Fitting an antibody to Cas2

An arginine sits among acidic neighbours on a helix of Cas2, a CRISPR-associated endoribonuclease from Alphaproteobacteria. Both chains of the starting antibody Fv, heavy (HC) and light (LC), met the target there. Every structure and binding outcome described here was computed rather than measured.

Target: MAYFVVSYDLQDEKDYPELWEEMDRLKAVKCLLSMYLVELNSTAKDVREHLSSYIDQDDRLMVIEFSKKPSYQKALAGTNNWVNPRFN

Starting design: VH: QVQLQQSGAELVKPGASVKLSCTPSGFTFTKFDVQWVKQRPEQGLEWIGRIIPSNGNIKYDPKFQGKATITADTSSNTAYLQLSSLTSEDTAVYYCASEDATDLDKPGPDYWGQGTTVTVSS VL: DIEMTQSPSSLGVSVGEKVTMSCKSSQNHSKNKNRNKYLAWYQQKPGQSPKLLIYWASKRYSGVPDRFTGTGSGTDFTLTISSVKAEDLAVYYCQQYSFGILTFGAGTKLELK

Backbone model:
């Protein structure tokens, strides 16, 4: 298992319901307006390739594997519940 | 070894409520979702709903809206299914199910509890 | 609402026979066809909890014998048991995931002739 930050730039005027549903299925937490944290049995490359099918060609996507407890301030609801059990 | 421990059998009267529990045992994972599935005698599996405790997301099958209430207590890593206004149609085995890891390609549970039998009788 | 149609509802077999059962989904994800592959098969023996056999339409879960093969895409899926053993007598359920909802088929009961 590994932890990933997923960050994106999407088109403001478009709707991405399949992307949001997929992030929900993966049990990702939206920690900032354009950033998710997720734990997956995968690699950053595979996560990016998988998620690229849920966005358009002009959308931007970055996936970063991390292992250290993130430091954050005023993150969106649910972030503590995702972070605390994983980093005690 | 991942196991899901469910609460014991319930014998209840029509019109009452019952609250069933599901707790992971034998593992230290700090995340899980919990699916609830109903199986009436000699019938198929019916998905009731699920909760993802890490982000608070709950979904129900529309047929169980108003009948079932799914909750979780993150401090005890226990999920609950409450069934209200019980009738004979609620007599069934109720399973909880979950997973211990999230994969890009596995969209359903791979660990199942032993089931809790609820019997509604007058 | 998604409907999962399994056929046949019951199938009589002898040990050693090849068995094929079918699952059809009412939902087709045309924009992202990979989402049609969120299809699983479960085995439930009498008095036991269901057990996962196949996920992603065709991938065997850990410990599942290679006589179990899942195939299919789009809306039509098949579970095949290449040579049935007595221990394979069970009810088999397909299940699809879509938008946070799991939907089970009615099951195919595999029993001795």
């Amino acid at each position: 298992m590994a932890y990933f930050v997923v960050s994106y730039d999407l088109q403001d005027e478009k709707d991405y319901p399949e992307l949001w549903e997929e992030m929900d299925r993966l049990k990702a937490v939206k920690c900032l307006l354009s950033m998710y944290l997720v734990e997956l049995n995968s690699t950053a490359k595979d996560v990016r390739e998988h998620l690229s099918s849920y966005i358009d060609q002009d959308d931007r996507l970055m996936v970063i594997e991390f292992s250290k407890k993130p430091s954050y301030q005023k993150a969106l609801a649910g972030t503590n519940n995702w972070v605390n059990p994983r980093f005690n | 070894q991942v196991q899901l421990q469910q609460s014991g059998a319930e014998l209840v009267k029509p019109g009452a409520s019952v609250k069933l529990s599901c707790t992971p045992s034998g593992f230290t994972f700090t995340k899980f979702d919990v699916q609830w599935v109903k199986q009436r005698p000699e019938q198929g599996l019916e998905w009731i709903g699920r909760i993802i405790p890490s982000n608070g997301n709950i979904k129900y099958d529309p047929k169980f809206q108003g009948k079932a209430t799914i909750t979780a207590d993150t401090s005890s890593n226990t999920a609950y299914l409450q069934l209200s206004s019980l009738t004979s149609e609620d007599t069934a085995v109720y399973y909880c199910a979950s997973e211990d890891a999230t994969d890009l390609d596995k969209p359903g549970p791979d660990y199942w509890g032993q089931g809790t039998t609820v019997t509604v009788s007058s | 609402d998604i409907e999962m149609t399994q056929s046949p509802s019951s199938l009589g077999v002898s040990v050693g026979e090849k068995v094929t059962m079918s699952c059809k989904s009412s939902q087709n994800h045309s924009k992202n066809k990979n989402r049609n592959k969120y299809l699983a098969w479960y085995q439930q023996k009498p008095g036991q909890s269901p057990k996962l056999l196949i996920y992603w339409a065709s991938k065997r879960y850990s410990g599942v014998p290679d006589r179990f093969t899942g195939t299919g895409s789009g809306t039509d899926f098949t579970l095949t048991i290449s040579s049935v053993k007595a221990e394979d007598l069970a009810v088999y359920y397909c299940q699809q995931y879509s938008f946070g909802i799991l939907t089970f088929g009615a099951g195919t009961k595999l029993e001795l002739k």

Numbering runs sequentially along each chain, not by an antibody scheme. Binder residues carry HC or LC, and unlabelled ones, like that arginine, Arg25, belong to Cas2. Each variant was made from and compared with the reference, the best design so far.

The first variant combined HC Arg50Gln, HC Ala101Thr and LC Arg35Leu. The two arginines had formed salt bridges to Asp24 and Glu21 respectively, while the alanine had no lasting partner. The variant was predicted to bind far worse. It could not be placed reliably, perhaps because both charge pairs were gone.

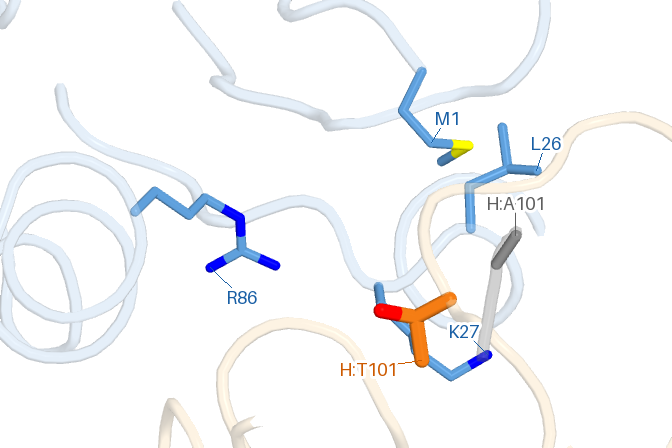
HC Ala101Thr overlaid on the earlier pose near Met1, Leu26 and Lys27, with the old side chain gray, the new one orange and target residues blue. Each close-up shows one of several predicted models, with close polar atoms joined by dashes; only those that persist from model to model count as bonds in the text.

LC Asn34Arg and LC Gly100Tyr replaced an unengaged asparagine in CDR-L1 and a CDR-L3 glycine that grazed Glu21. The pair was predicted to boost binding and entered the reference. The arginine hydrogen-bonded to His50 and the tyrosine lay against Glu21, suggesting that longer side chains reached underused surface.

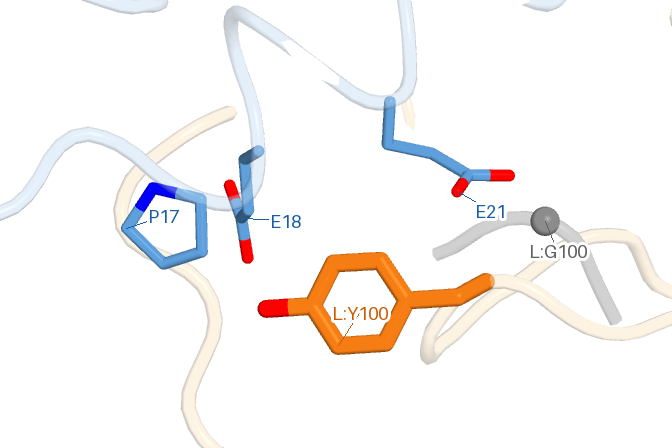
LC Gly100Tyr in the new pose, with Pro17, Glu18 and Glu21.

Next came HC Thr30Ile, HC Pro107His and LC Ser30Glu. The threonine had rested against Arg86, the proline had brushed Arg25, and the serine had hydrogen-bonded to Glu18. This was a much poorer predicted binder. None of the replacements held a contact, and LC Asn32 lost hydrogen bonds to Ser53 and Tyr54. Glu18 may have repelled the new glutamate.

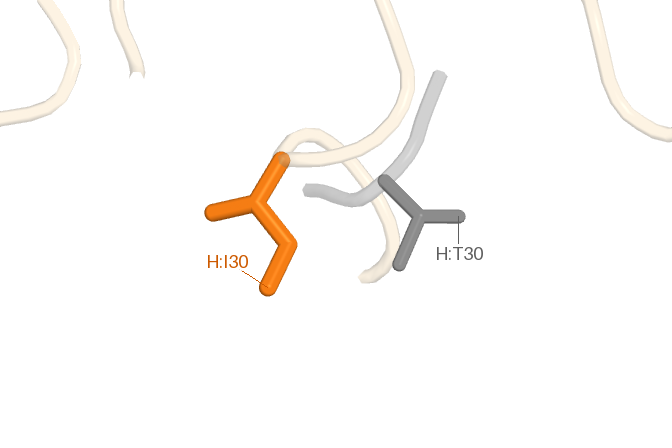
HC Thr30Ile in the new pose, with no target residue near enough to draw.

HC Ser54Tyr and HC Lys59Leu changed CDR-H2 residues that skimmed Asn81 and Asp24, while LC Arg34Ala changed a partner of His50. Together they were expected to hurt. The tyrosine reached Lys27, Val29 and Trp82, but the leucine and alanine found nothing. Losing the bond to His50 possibly outweighed the added packing.

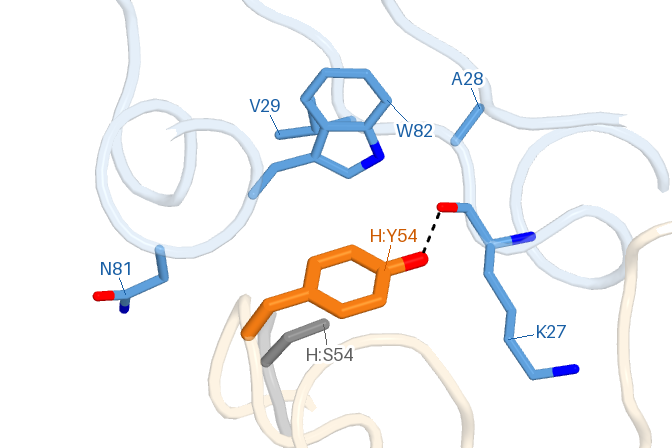
HC Ser54Tyr with Lys27, Val29, Asn81 and Trp82.

HC Thr30Tyr and HC Lys31Arg in CDR-H1 came with HC Leu104Ile in CDR-H3. The threonine had touched Arg86, the lysine had grazed Met1 and Lys27, and the leucine had nestled among Leu26, Leu40 and His50. Predicted to bind better, this variant became the reference. The tyrosine covered Pro85 and Arg86, the arginine met Met1 and paired with Glu39, and the isoleucine kept the leucine's partners. The broader CDR-H1 contacts offer a plausible reason, though no swap was tested alone.

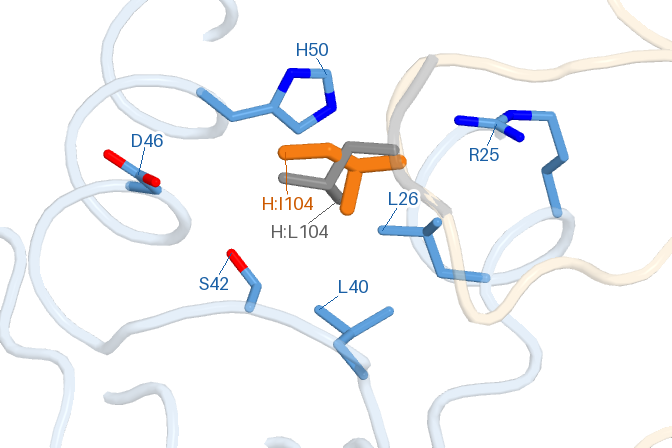
HC Leu104Ile with Arg25, Leu26, Leu40 and His50.

HC Tyr30Lys and LC Arg34Phe then replaced the ring on Pro85 and Arg86 and the arginine on His50 and Ser53. The swaps were predicted to diminish binding. The lysine scarcely reached Pro85, and the phenylalanine kept the packing but could not hydrogen-bond to His50. Either loss could have mattered.

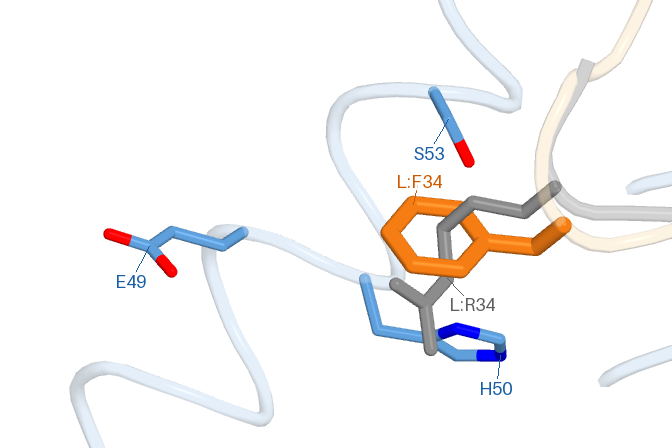
LC Arg34Phe with Glu49, His50 and Ser53.

HC Tyr30Arg revisited that ring, alongside HC Ile52Ser and LC Tyr100Ala. The isoleucine had leaned on Lys27, and the LC tyrosine had engaged Glu21 and Asp24. The combination was expected to hurt badly. Only glancing contacts with Arg86 and Lys27 remained at these positions, so the cost probably came from thinner packing in several places.

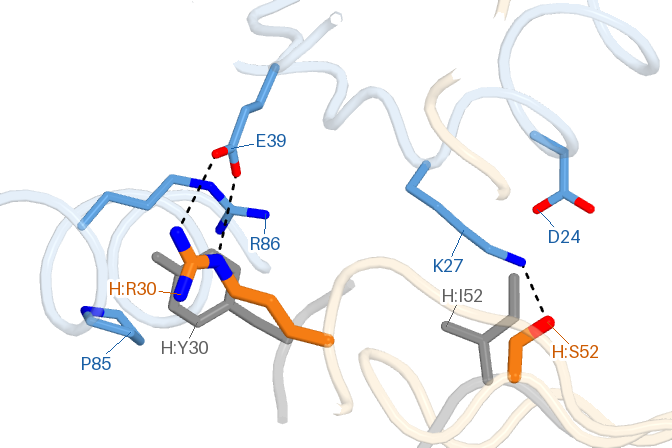
HC Tyr30Arg and HC Ile52Ser with Asp24, Lys27, Pro85 and Arg86.

Another variant joined HC Tyr30Phe, beside Pro85 and Arg86, to HC Ala101Pro and HC Thr102Tyr. The alanine had by then settled against Leu26 and Lys27, and the threonine against Met1 and Leu40, with a backbone bond to Asn41. It was a poorer predicted binder. The backbone bond survived, but the new residues let go of Arg86, Leu26 and Leu40 respectively, hinting at a looser fit.

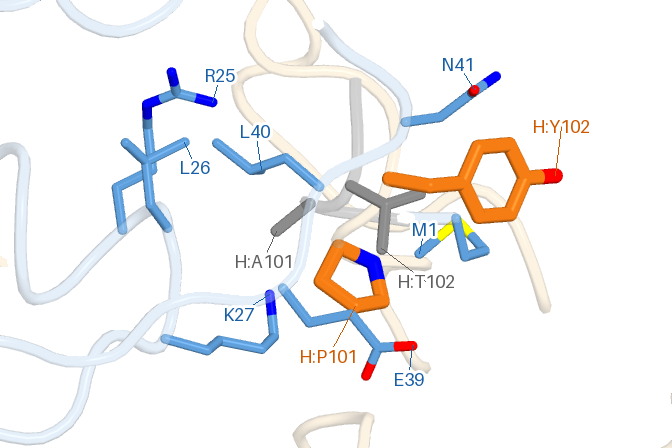
HC Thr102Tyr and HC Ala101Pro with Met1, Leu26, Lys27 and Asn41.

HC Phe32Tyr and HC Lys106Tyr altered residues at the fringes of Lys27 and Arg25, and HC Ala101Asp altered the alanine against Leu26 and Lys27. These swaps were predicted to diminish binding sharply. The antibody shifted, none of the new residues held the target, and HC Ile104 left Leu26 and Leu40. A carboxylate may be hard to accommodate beside that greasy patch.

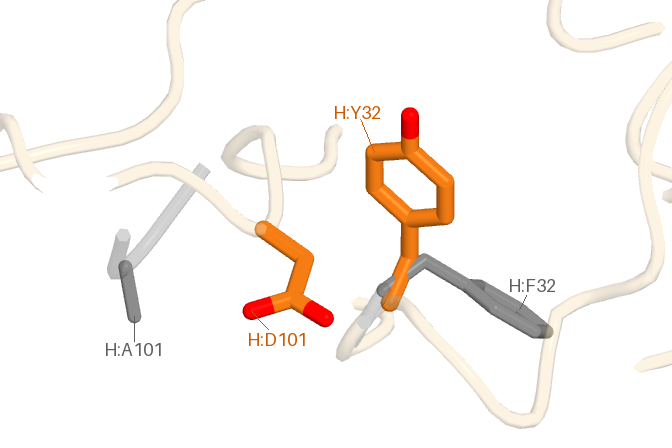
HC Ala101Asp and HC Phe32Tyr in the new pose, with no target residue near enough to draw.

With HC Thr102Asn and LC Tyr100Arg, the outgoing threonine had touched Met1, Leu40 and Asn41, and the tyrosine Glu21 and Asp24. The variant was predicted to bind worse. The asparagine traded those partners for a hydrogen bond to Lys27, and the arginine formed a salt bridge with Asp24. The new polar contacts apparently did not repay the lost packing and backbone bonds.

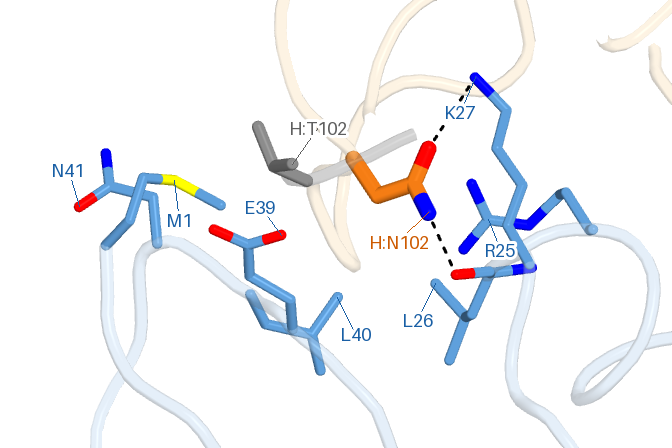
HC Thr102Asn with Met1, Lys27, Leu40 and Asn41.

LC Arg35Gln and LC Tyr97Phe followed. The arginine had paired with Glu21 and Glu22 and hydrogen-bonded to Tyr54, while the tyrosine had hydrogen-bonded to Glu21. The change was expected to hurt. Both replacements preserved the packing without those polar bonds, which suggests that this acidic helix needs charged or hydrogen-bonding partners as well as a matching shape.

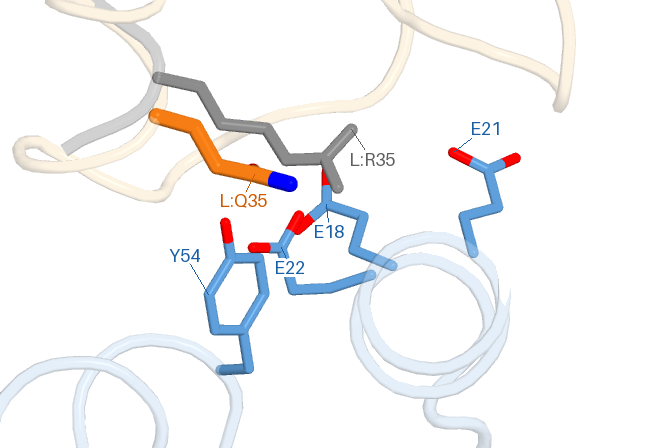
LC Arg35Gln with Glu18, Glu21, Glu22 and Tyr54.

HC Glu99Gly, LC Ser98Arg and LC Tyr100Trp replaced a glutamate paired with Arg25, a serine with no regular partner, and the tyrosine on Glu21 and Asp24. The result was a far poorer predicted binder. The tryptophan spread across Glu21, Glu22, Asp24 and Arg25, but the glycine and arginine held nothing. Removing an acid and adding a base may have made the surroundings less welcoming to Arg25.

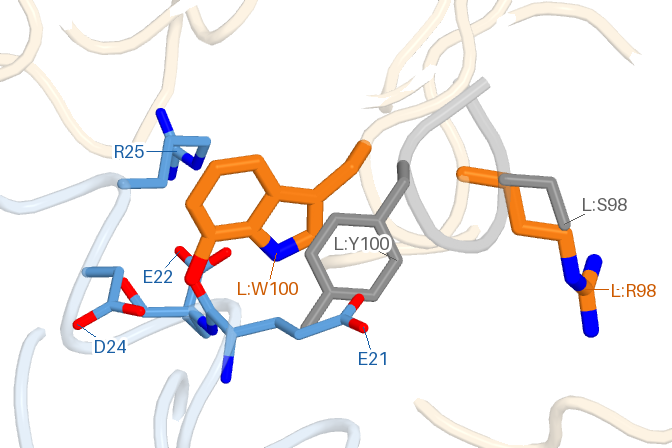
LC Tyr100Trp and LC Ser98Arg in the new pose, with Glu21, Glu22, Asp24 and Arg25.

HC Arg31Lys, HC Ile104Tyr and LC Phe99Asn came next. The arginine had touched Met1 and Glu39, the isoleucine Leu26, Leu40 and His50, and the phenylalanine Pro17 and Glu21. They were predicted to diminish binding. The tyrosine added a hydrogen bond to Ser42, but the lysine kept only the Glu39 salt bridge and the asparagine made only a backbone bond to Glu21. Reduced packing may have contributed, as may LC Arg34 losing its bond to His50.

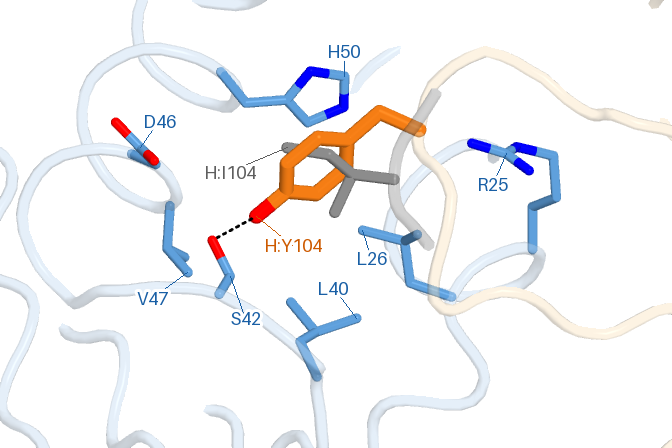
HC Ile104Tyr with Leu26, Leu40, Ser42 and His50.

HC Asp33Ser, HC Ile52Lys and HC Glu99Ile changed the acid paired with Lys27, the isoleucine against that same lysine, and the acid paired with Arg25. This variant was predicted to bind much worse, and no dependable arrangement emerged. Removing two negative charges and adding a positive one probably suited those basic target residues poorly.

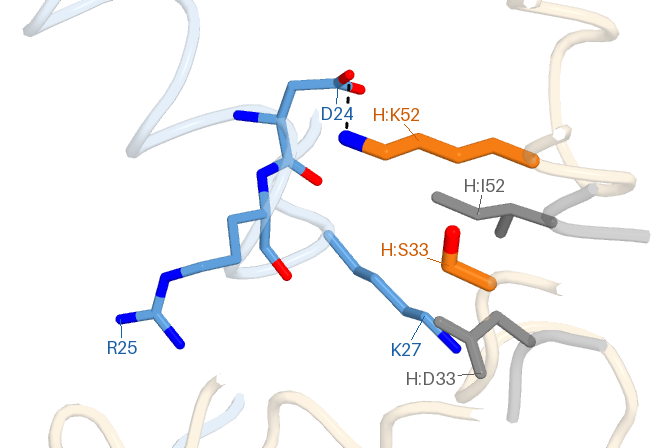
HC Ile52Lys and HC Asp33Ser with Asp24, Arg25 and Lys27.

LC Ser30Lys, LC Tyr38Gln and LC Phe99Leu were tried together. The serine had hydrogen-bonded to Glu18 and the tyrosine to Glu22 and Arg25, while the phenylalanine had covered Pro17 and Glu21. The swaps were expected to help and were carried into the reference. Yet the lysine had no stable partner, the glutamine only brushed Arg25 and His50, and the leucine made a backbone bond to Glu21. These contacts do not explain the gain.

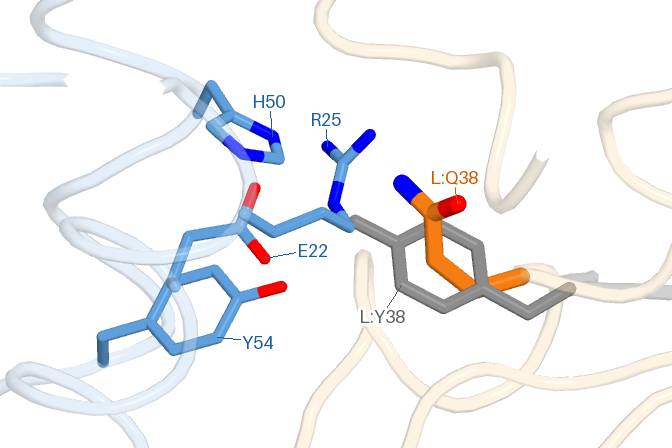
LC Tyr38Gln with Glu22, Arg25, His50 and Tyr54.

HC Ala101Leu and LC Ser98Tyr enlarged an alanine that now touched Met1 and a serine that skimmed Glu21. The pair was predicted to diminish binding greatly. Neither new side chain gained a firm hold, and the antibody moved, taking HC Tyr30 off Pro85 and Arg86. One or both positions may have lacked room.

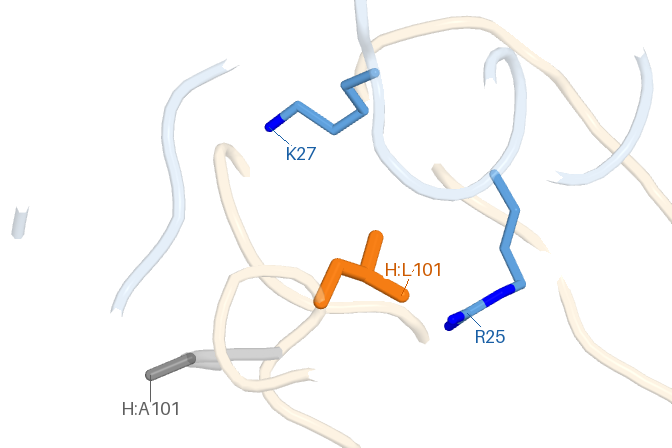
HC Ala101Leu in the new pose, with Arg25 and Lys27.

HC Asn55Gln and HC Thr102Leu replaced an asparagine against Asn81 and a threonine against Leu26 and Leu40. The variant was predicted to bind about as well, and the reference stood. The leucine kept both neighbours and made a backbone bond to Asn41, while the glutamine only grazed Lys27, Asn81 and Trp82. Small gains and losses may have cancelled.

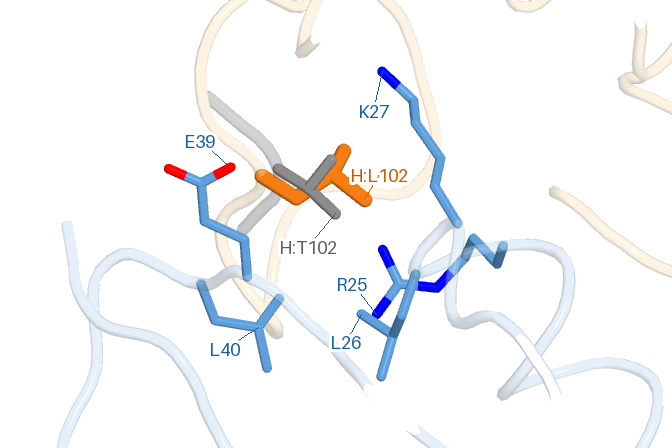
HC Thr102Leu with Leu26, Lys27, Glu39 and Leu40.

The best design overall carried HC Thr30Tyr, HC Lys31Arg and HC Leu104Ile, together with LC Ser30Lys, LC Asn34Arg, LC Tyr38Gln, LC Phe99Leu and LC Gly100Tyr. It was a far better predicted binder than the starting antibody, with a confidently modelled interface.

Final design: VH: QVQLQQSGAELVKPGASVKLSCTPSGFTFYRFDVQWVKQRPEQGLEWIGRIIPSNGNIKYDPKFQGKATITADTSSNTAYLQLSSLTSEDTAVYYCASEDATDIDKPGPDYWGQGTTVTVSS VL: DIEMTQSPSSLGVSVGEKVTMSCKSSQNHKKNKRRNKQLAWYQQKPGQSPKLLIYWASKRYSGVPDRFTGTGSGTDFTLTISSVKAEDLAVYYCQQYSLYILTFGAGTKLELK

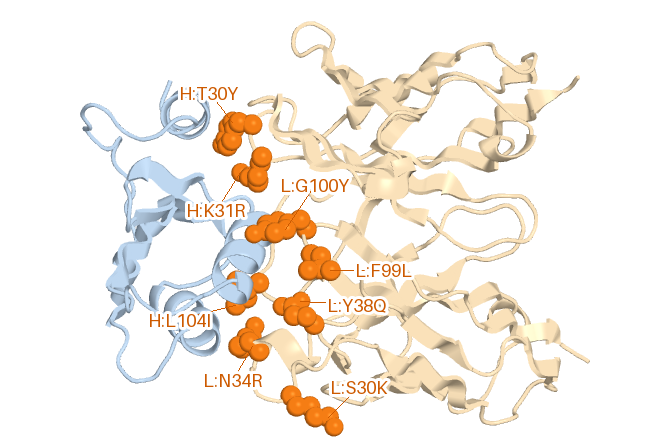
The whole final complex, with Cas2 pale blue, the antibody pale orange and side chains that differ from the start as orange spheres.

Against this target, the predictions favor matching charges locally. That means arginines at LC 35 for Glu18 and Glu21, HC 50 for Asp24 and HC 31 for Glu39, with acids at HC 33 and HC 99 near Lys27 and Arg25. LC 34 suits an arginine that can hydrogen-bond to His50. For packing, they favor tyrosine at HC 30 over Pro85 and Arg86, tyrosine at LC 100 along Glu21 and Asp24, and aliphatic side chains at HC 52 against Lys27 and HC 104 against Leu40 and His50.

They argue against stripping those charges, replacing the two tyrosines, or enlarging HC Ala101 and LC Ser98, and extra contacts from a bigger ring did not reliably make a better predicted binder. Because the swaps always came in groups, each of these preferences remains an inference.